Researcher: The target is a bacterial DUF309 domain-containing protein, with this sequence: MARIDSMSEPERHTDRPLPPYRFLPGRGIHPTRDPAGHSYGLPPPAPATLSAADWRSNADFLYAVDLFNHRFWWEAHEVFEGLWHASGRRTPVGHCLQALIQCAAVHLQVELSHRRGAQSLLRRARRHAAAAGEATLGLDLAAVLADTAGFAADPQGPAAQLKLAG

The starting minibinder is: MKYDLSEFDDEFEVESKSGELYTVYAKEEGDTVTFLLIDKKGNERIIKNLSTKMSEAVIFFAVQEIL

Structure prediction before any mutation:
């Protein structure tokens, strides 16, 4: 039907394949600890340093956005973690990455029906987004936070989407 | 209270696997974070030796797995 075709998947920014399954903590096959996990035996991500000036060319950042937007929240947070480590944990870019990691964690908590844990993580995400200042990596962080809060309030509604500036 | 809460740098709430809410006080000590967890009945629990190299969200999940 035409309506099914018009409900397109989120825009992809990379050609890197999505993992074969989405991991939810405490459910399913752990991606790296279980021998059957989709990333078992792979080296941890070692992404290039990310700065506010170069996010458009950072393939790992763009892949993490793809993961997040396709609801691979655990996998997205892993890539954002590597970028956070590589880019400076206490820098404005680092705070932006922490906010994104925590938004991914909020979505995981919501899907696991841990609504109070989701609210705790959301409060921390807001603090980090404020500390990011203008280092927003092409994102409207206020919109990301509002959409994340909306999903936490109504899990049957839309999840947040990370929309990169053109 | 066995511990002086003023020695802790941060606080947040963690929901356990069973849905119980804990207030978590945190302080960084070198390469580790010490957590003092207080349930709604006031019972205290200490967790030490979580790495400060982990993000706050990863620490949140690690504490949640213990509870």
């Amino acid at each position: 039907m035409a309506r099914i075709d018009s409900m397109s998947e989120p825009e992809r920014h990379t050609d890197r394949p999505l993992p074969p399954y989405r991991f939810l903590p405490g459910r399913g096959i752990h991606p790296t600890r279980d021998p059957a996990g989709h990333s078992y035996g792979l080296p941890p991500p070692a992404p290039a340093t990310l700065s506010a000036a170069d996010w458009r060319s950072n393939a790992d950042f763009l892949y993490a956005v793809d993961l997040f937007n396709h609801r691979f929240w655990w996998e997205a947070h892993e890539v954002f973690e590597g970028l956070w480590h590589a880019s400076g944990r206490r820098t404005p870019v680092g705070h932006c990455l922490q906010a994104l990691i925590q938004c991914a964690a909020v979505h995981l908590q919501v899907e696991l029906s841990h609504r109070r844990g989701a609210q705790s993580l959301l409060r921390r995400a807001r603090r980090h987004a404020a500390a990011a200042g203008e280092a927003t990596l092409g994102l409207d962080l206020a919109a990301v936070l509002a959409d994340t809060a909306g999903f936490a309030a109504d899990p049957q509604g839309p999840a947040a989407q990370l929309k990169l500036a053109g | 209270m066995k511990y002086d809460l003023s020695e802790f740098d941060d606080e947040f709430e963690v929901e356990s696997k069973s849905g119980e809410l804990y207030t978590v006080y945190a302080k960084e000590e070198g390469d580790t974070v010490t957590f003092l967890l207080i349930d709604k009945k006031g019972n205290e629990r200490i967790i030490k030796n979580l790495s400060t190299k982990m993000s706050e969200a990863v620490i949140f999940f690690a504490v949640q797995e213990i509870l």

Modeller: All structures and outcomes here are computed predictions, untested by experiment.

Researcher: Is the Lys17Asn variant a poorer binder than the starting design?

Modeller: Yes, it is predicted to be poorer, so the start remains the current lead. Either residue in this binder loop only grazes target His114. Elsewhere, binder Gly19 loses its backbone hydrogen bond to target Arg116 while other contacts form, so the cause is unclear.

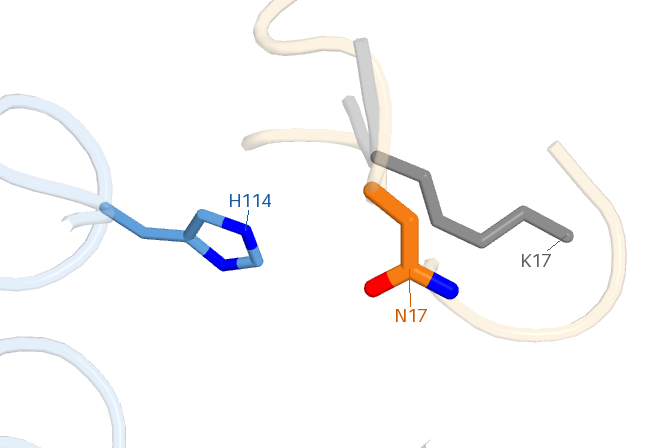
Lys17Asn beside target His114, with the old side chain gray, the new one orange and target residues blue. The close-ups each come from a single predicted structure, whose polar contacts are dashed; the description keeps to bonds found in a majority of the models.

Researcher: Rank Lys17Asn plus Val58Ser against the current lead: which binds more strongly?

Modeller: Neither; they look equivalent in the prediction, and the lead stays. In the binder's helix, Val58 hardly reaches target His77 and Glu81, whereas serine hydrogen-bonds to both. Given the previous step, a hydroxyl beside these polar residues seems to offset the cost of Lys17Asn.

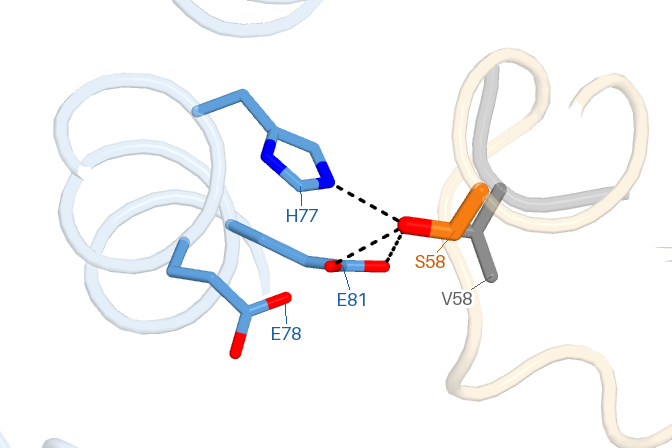
Val58Ser with target His77, Glu78 and Glu81.

Researcher: Quick sanity check on Glu11Ala with Val58Ser: gain, loss, or wash?

Modeller: A predicted gain, and both mutations carry forward. Binder Ser58 hydrogen-bonds to target Glu81, and binder Phe61 gains packing against target Trp74. Position 11, in the binder's first strand, only brushes target Arg124 before and after. The serine plausibly helps again, but alanine's share is unknown.

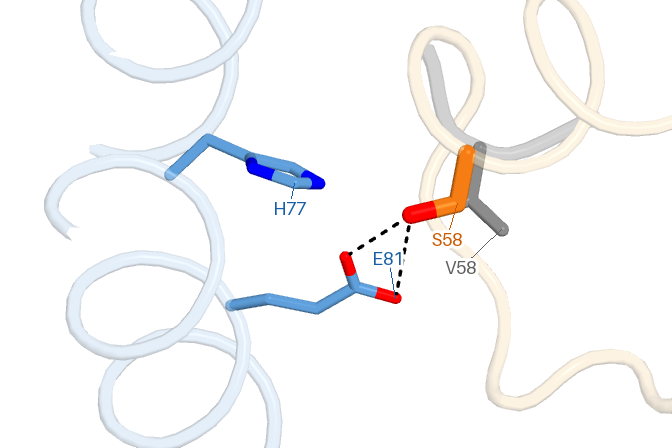
Val58Ser with target His77 and Glu81.

Researcher: Does the Phe12Leu variant bind less well than the current lead?

Modeller: No, it is expected to bind about as well, and the lead keeps Phe12. That first-strand ring rests against target Arg124, which the smaller leucine scarcely reaches, so this packing seems to matter little.

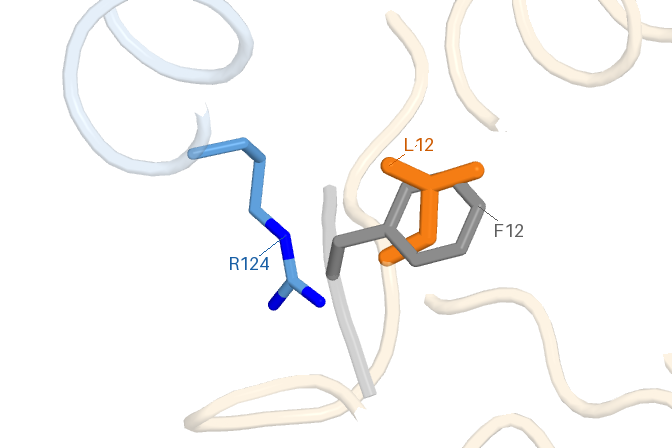
Phe12Leu beside target Arg124.

Researcher: Does Asp10Pro with Leu21Pro make a poorer binder?

Modeller: No, a better one in the prediction, and both join the lead. In the binder's first strand, Pro10 gives up aspartate's salt bridge to target Arg124. In the second, Pro21 lies against target Arg116 as leucine did. New hydrogen bonds link the binder's Lys53 backbone to target Arg89 and binder Gln64 to target His114. Proline restricts the backbone and may favor a useful shape, but neither mutation can be credited alone.

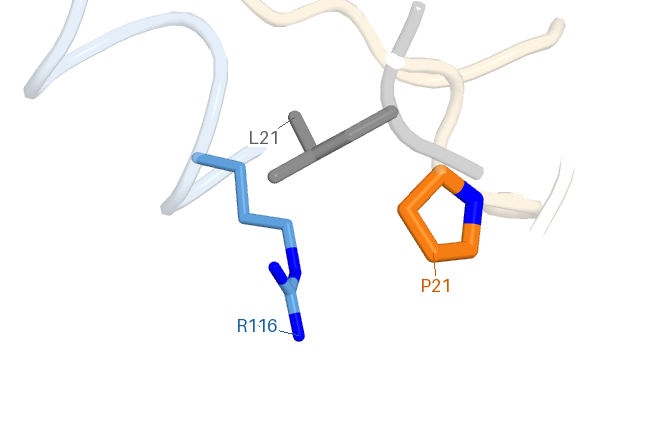
Leu21Pro beside target Arg116.

Researcher: Which binds more strongly, Glu15Asp with Pro21Leu or the current lead?

Modeller: The lead is predicted to, and it stays. Glu15, in the binder's first strand, hydrogen-bonds to the backbone of target Arg115, Arg116 and Gly117. Aspartate keeps only the Gly117 bond, though it adds a salt bridge to Arg116. Binder residue 21 contacts that arginine either way. Aspartate may be too short for the backbone site, although removing the proline could also cost something.

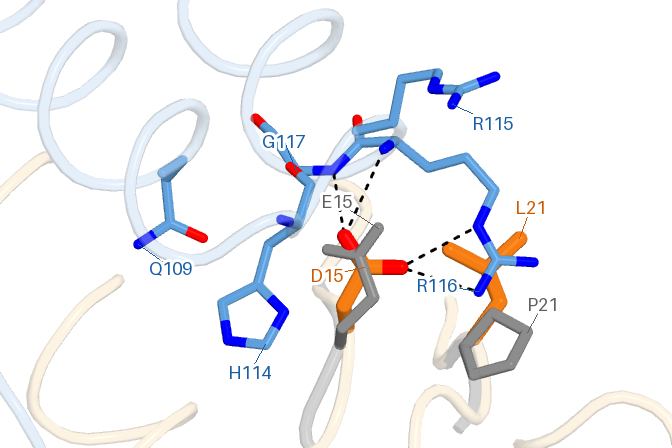
Glu15Asp and Pro21Leu with target His114, Arg115, Arg116 and Gly117.

Researcher: Glu15Arg with Ser16Ala: gain, loss, or wash?

Modeller: A large predicted loss. The variant cannot be placed reliably on the target, so its contacts are unknown. In the lead, Ser16 only skims target His114, while Glu15 meets the start of a target helix, where exposed backbone amides suit a negative charge. Arginine would probably be repelled there by target Arg115 and Arg116.

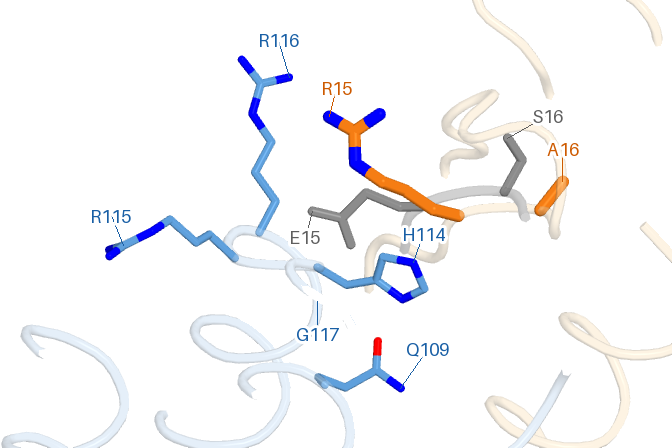
Glu15Arg and Ser16Ala with target His114, Arg115, Arg116 and Gly117.

Researcher: Does Ser55Thr with Phe60Val bind less well than the current lead?

Modeller: Yes, far less well, as modelled. At binder loop position 55, threonine keeps serine's hydrogen bond to target Glu81 and contact with Trp84, adding packing against target Gln98 and Ile101. In the binder's helix, Phe60 covers target Gln109, Gly117 and Leu121, but valine reaches only Leu121. Losing the broad ring is the likelier cause, though this step does not separate the two.

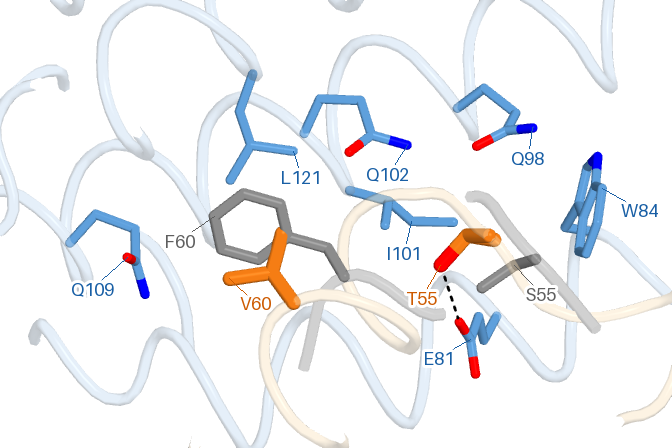
Ser55Thr and Phe60Val with target Glu81, Trp84, Gln98, Ile101, Gln109 and Leu121.

Researcher: Is the variant with Glu15Pro and Phe60Glu a poorer binder?

Modeller: Yes, it is predicted to be much poorer, and its pose shifts. Binder Pro15 touches target Arg116 and Ser120 but makes none of glutamate's hydrogen bonds. Binder Glu60 hydrogen-bonds to target Gln109 and pairs with Arg124, yet it puts a charge against target Gly117 and Leu121, a surface that probably prefers the nonpolar ring.

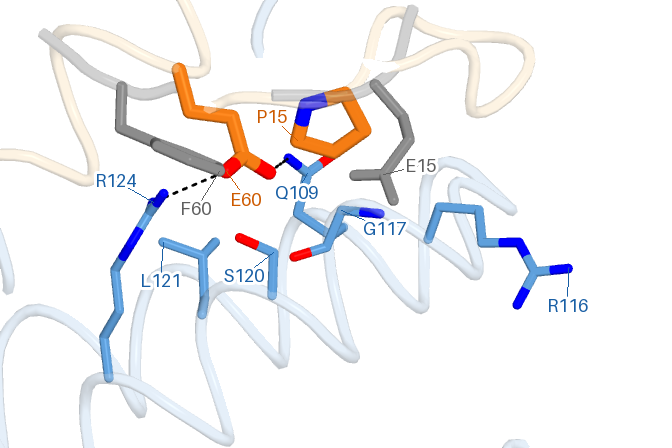
Glu15Pro and Phe60Glu with target Gln109, Arg116, Leu121 and Arg124, the old binder laid onto the new pose.

Researcher: How does Glu13Phe with Glu15Lys rank against the current lead?

Modeller: The lead's predicted binding is far stronger. At position 13, in the binder's first strand, phenylalanine keeps the backbone hydrogen bond to target Ser120 and leans on target Arg116. Binder Lys15 loses glutamate's backbone bonds and merely grazes target His114. Both mutations remove an acid near the target's arginines, so either could be costly.

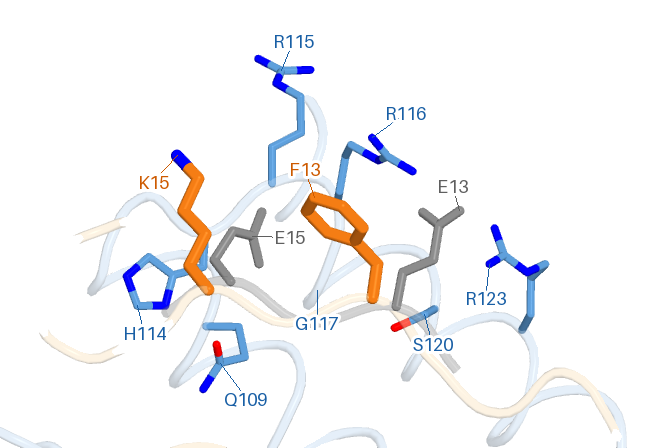
Glu13Phe and Glu15Lys with target His114, Arg116, Ser120 and Arg123.

Researcher: Quick check on Glu56Trp with Ala57Ser: gain, loss, or wash?

Modeller: A computed loss. Both sit in the binder's helix. Glu56 hydrogen-bonds to target Gln102 and His128 and forms a salt bridge with Arg124, while tryptophan retains only packing against that arginine. Binder Ala57 makes little contact, and serine adds a hydrogen bond to target His77, which apparently cannot make up for the lost polar network.

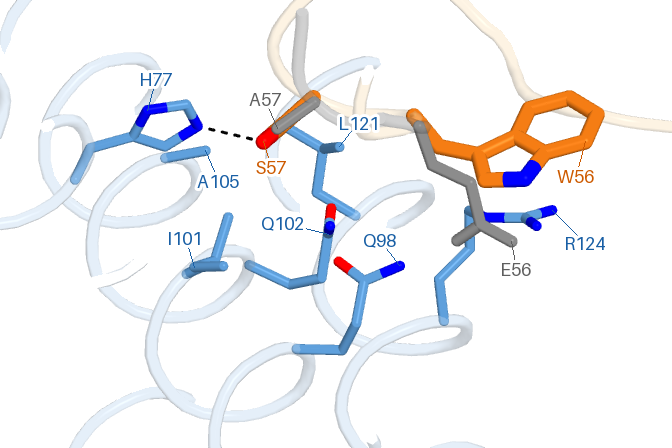
Glu56Trp and Ala57Ser with target His77, Gln102 and Arg124.

Researcher: Does the Leu37Ala variant bind less well than the current lead?

Modeller: No, it is predicted to bind better and becomes the lead. Position 37, in the binder's third strand, has no lasting target contact with either side chain. Binder Glu56 gains a backbone hydrogen bond to target Arg124 as binder Ala11 loses one, and Glu56 lets go of target Gln102. The smaller residue may let the binder settle differently, but the contacts do not explain the gain.

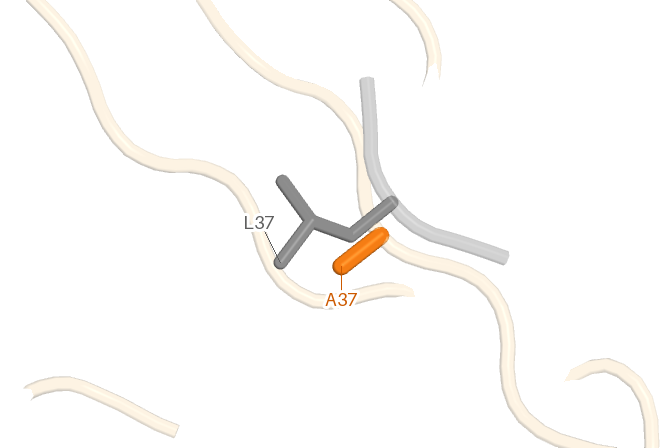
Leu37Ala, with no target residue close enough to draw.

Researcher: Does Tyr22Glu with Phe60Met make a poorer binder?

Modeller: Yes, poorer by prediction. Binder Met60 touches target Gln109, Gly117 and Leu121 just as the ring does, and position 22, in the binder's second strand, has no stable target contact either way. The contacts leave the cause open: flexible methionine may fit less snugly, or losing tyrosine may unsettle the binder's fold.

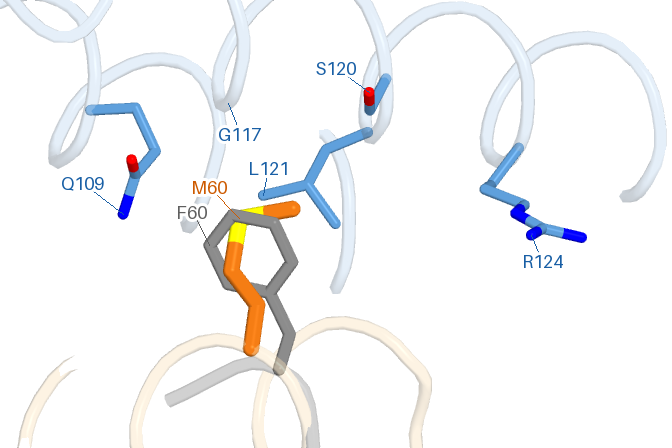
Phe60Met with target Gln109, Gly117 and Leu121.

Researcher: Rank Glu15His with Ser16Gln against the current lead: which is stronger?

Modeller: The lead, by a wide predicted margin. Binder His15 keeps glutamate's packing and its bonds to the backbone of target Arg115, Arg116 and Gly117, while binder Gln16 loses serine's faint touch on target His114. With so little changed, the missing negative charge may be what matters, though glutamine could contribute.

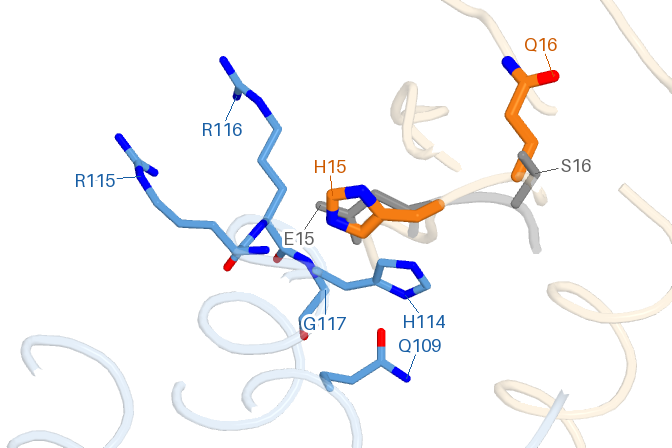
Glu15His and Ser16Gln with target His114, Arg115, Arg116 and Gly117.

Researcher: Glu56Thr with Phe61Asp: gain, loss, or wash?

Modeller: A large predicted loss, with no trustworthy placement from which to read new contacts. In the lead's helix, Phe61 nestles among target Pro25, Trp74, His77, Ala105 and Leu108, and burying aspartate in that mostly nonpolar pocket would probably be costly. Threonine may also be too short to reach target Arg124 and His128 as binder Glu56 does.

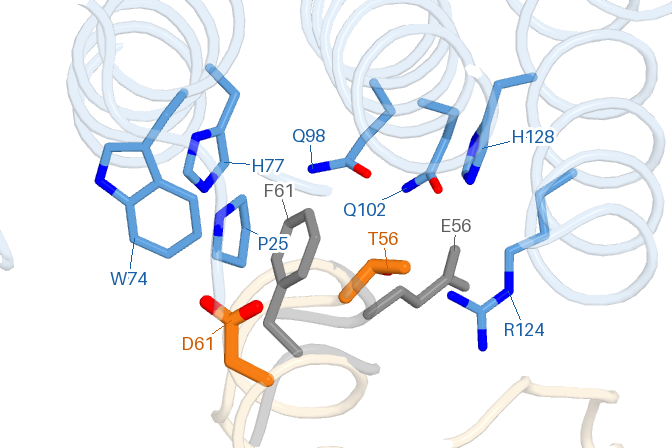
Glu56Thr and Phe61Asp laid onto the earlier design's pose, with target Pro25, Trp74, His77, Arg124 and His128.

Researcher: Does the Phe61Trp variant bind less well than the current lead?

Modeller: No, about as well in the model, and the lead keeps Phe61. Tryptophan occupies the same pocket, hydrogen-bonds to target His77 and also touches target Gln109. The pocket seems to accept a larger aromatic ring without rewarding it.

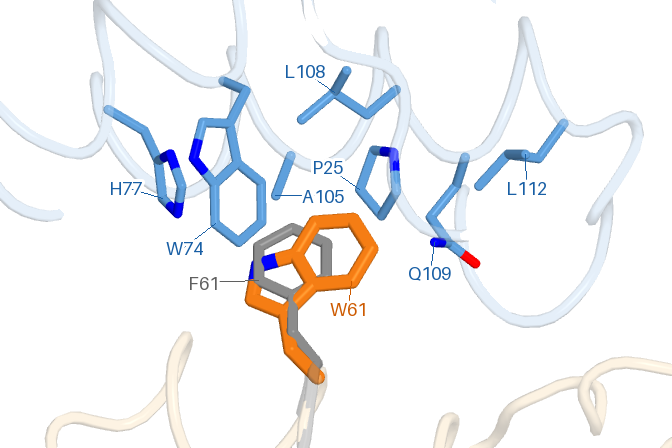
Phe61Trp with target Pro25, Trp74, His77, Ala105, Leu108 and Gln109.

Researcher: Is the variant with Glu13Phe alone a poorer binder?

Modeller: Yes, it is predicted to be far poorer. In the current lead, Glu13 forms a salt bridge with target Arg116. Phenylalanine preserves the packing there and the backbone bond to target Ser120, but cannot pair charges. That suggests the acid matters, although binder Phe61 also loses contact with target Trp74.

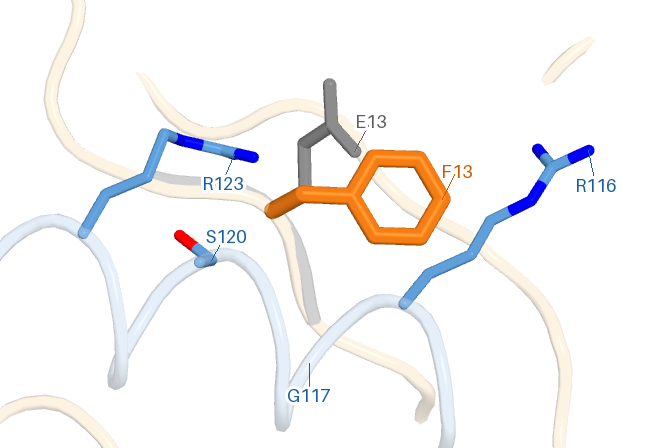
Glu13Phe with target Arg116, Gly117, Ser120 and Arg123.

Researcher: Which design is best overall?

Modeller: The one carrying Asp10Pro, Glu11Ala, Leu21Pro, Leu37Ala and Val58Ser, which has a confidently modelled interface and is predicted to bind far better than the start. Its sequence is: MKYDLSEFDPAFEVESKSGEPYTVYAKEEGDTVTFLAIDKKGNERIIKNLSTKMSEASIFFAVQEIL

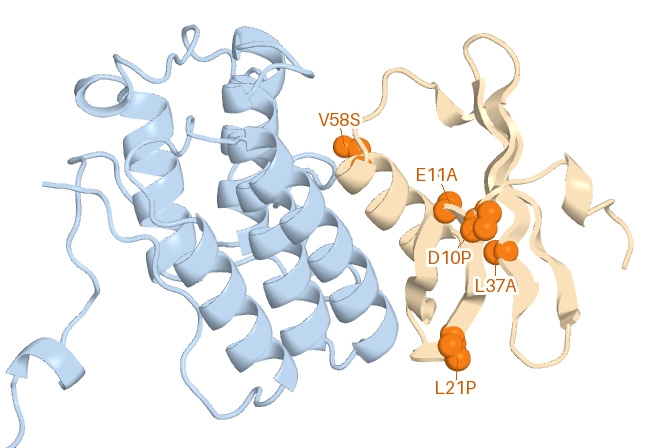
The whole final complex, with the target pale blue, the binder pale orange and side chains that differ from the start as orange spheres.

Researcher: What does this target want from a binder?

Modeller: The predictions favor glutamates at binder positions 13 and 15, facing target Arg116 and the backbone around it. Every replacement at 15 fares worse, though each comes with a second mutation.

In the binder's helix, they favor phenylalanine at 60 against target Gly117 and Leu121, and phenylalanine or tryptophan at 61 in the pocket by target Trp74. Around those rings they favor polar residues: binder Glu56 toward target Arg124 and His128, and serines at 55 and 58 near target Glu81. The paired prolines at binder positions 10 and 21 and alanine at 37 are also favored, perhaps through the binder's shape.

They argue against removing or reversing the negative charge at 13 and 15, shortening the acid at 15, and putting small or charged side chains where the two rings sit.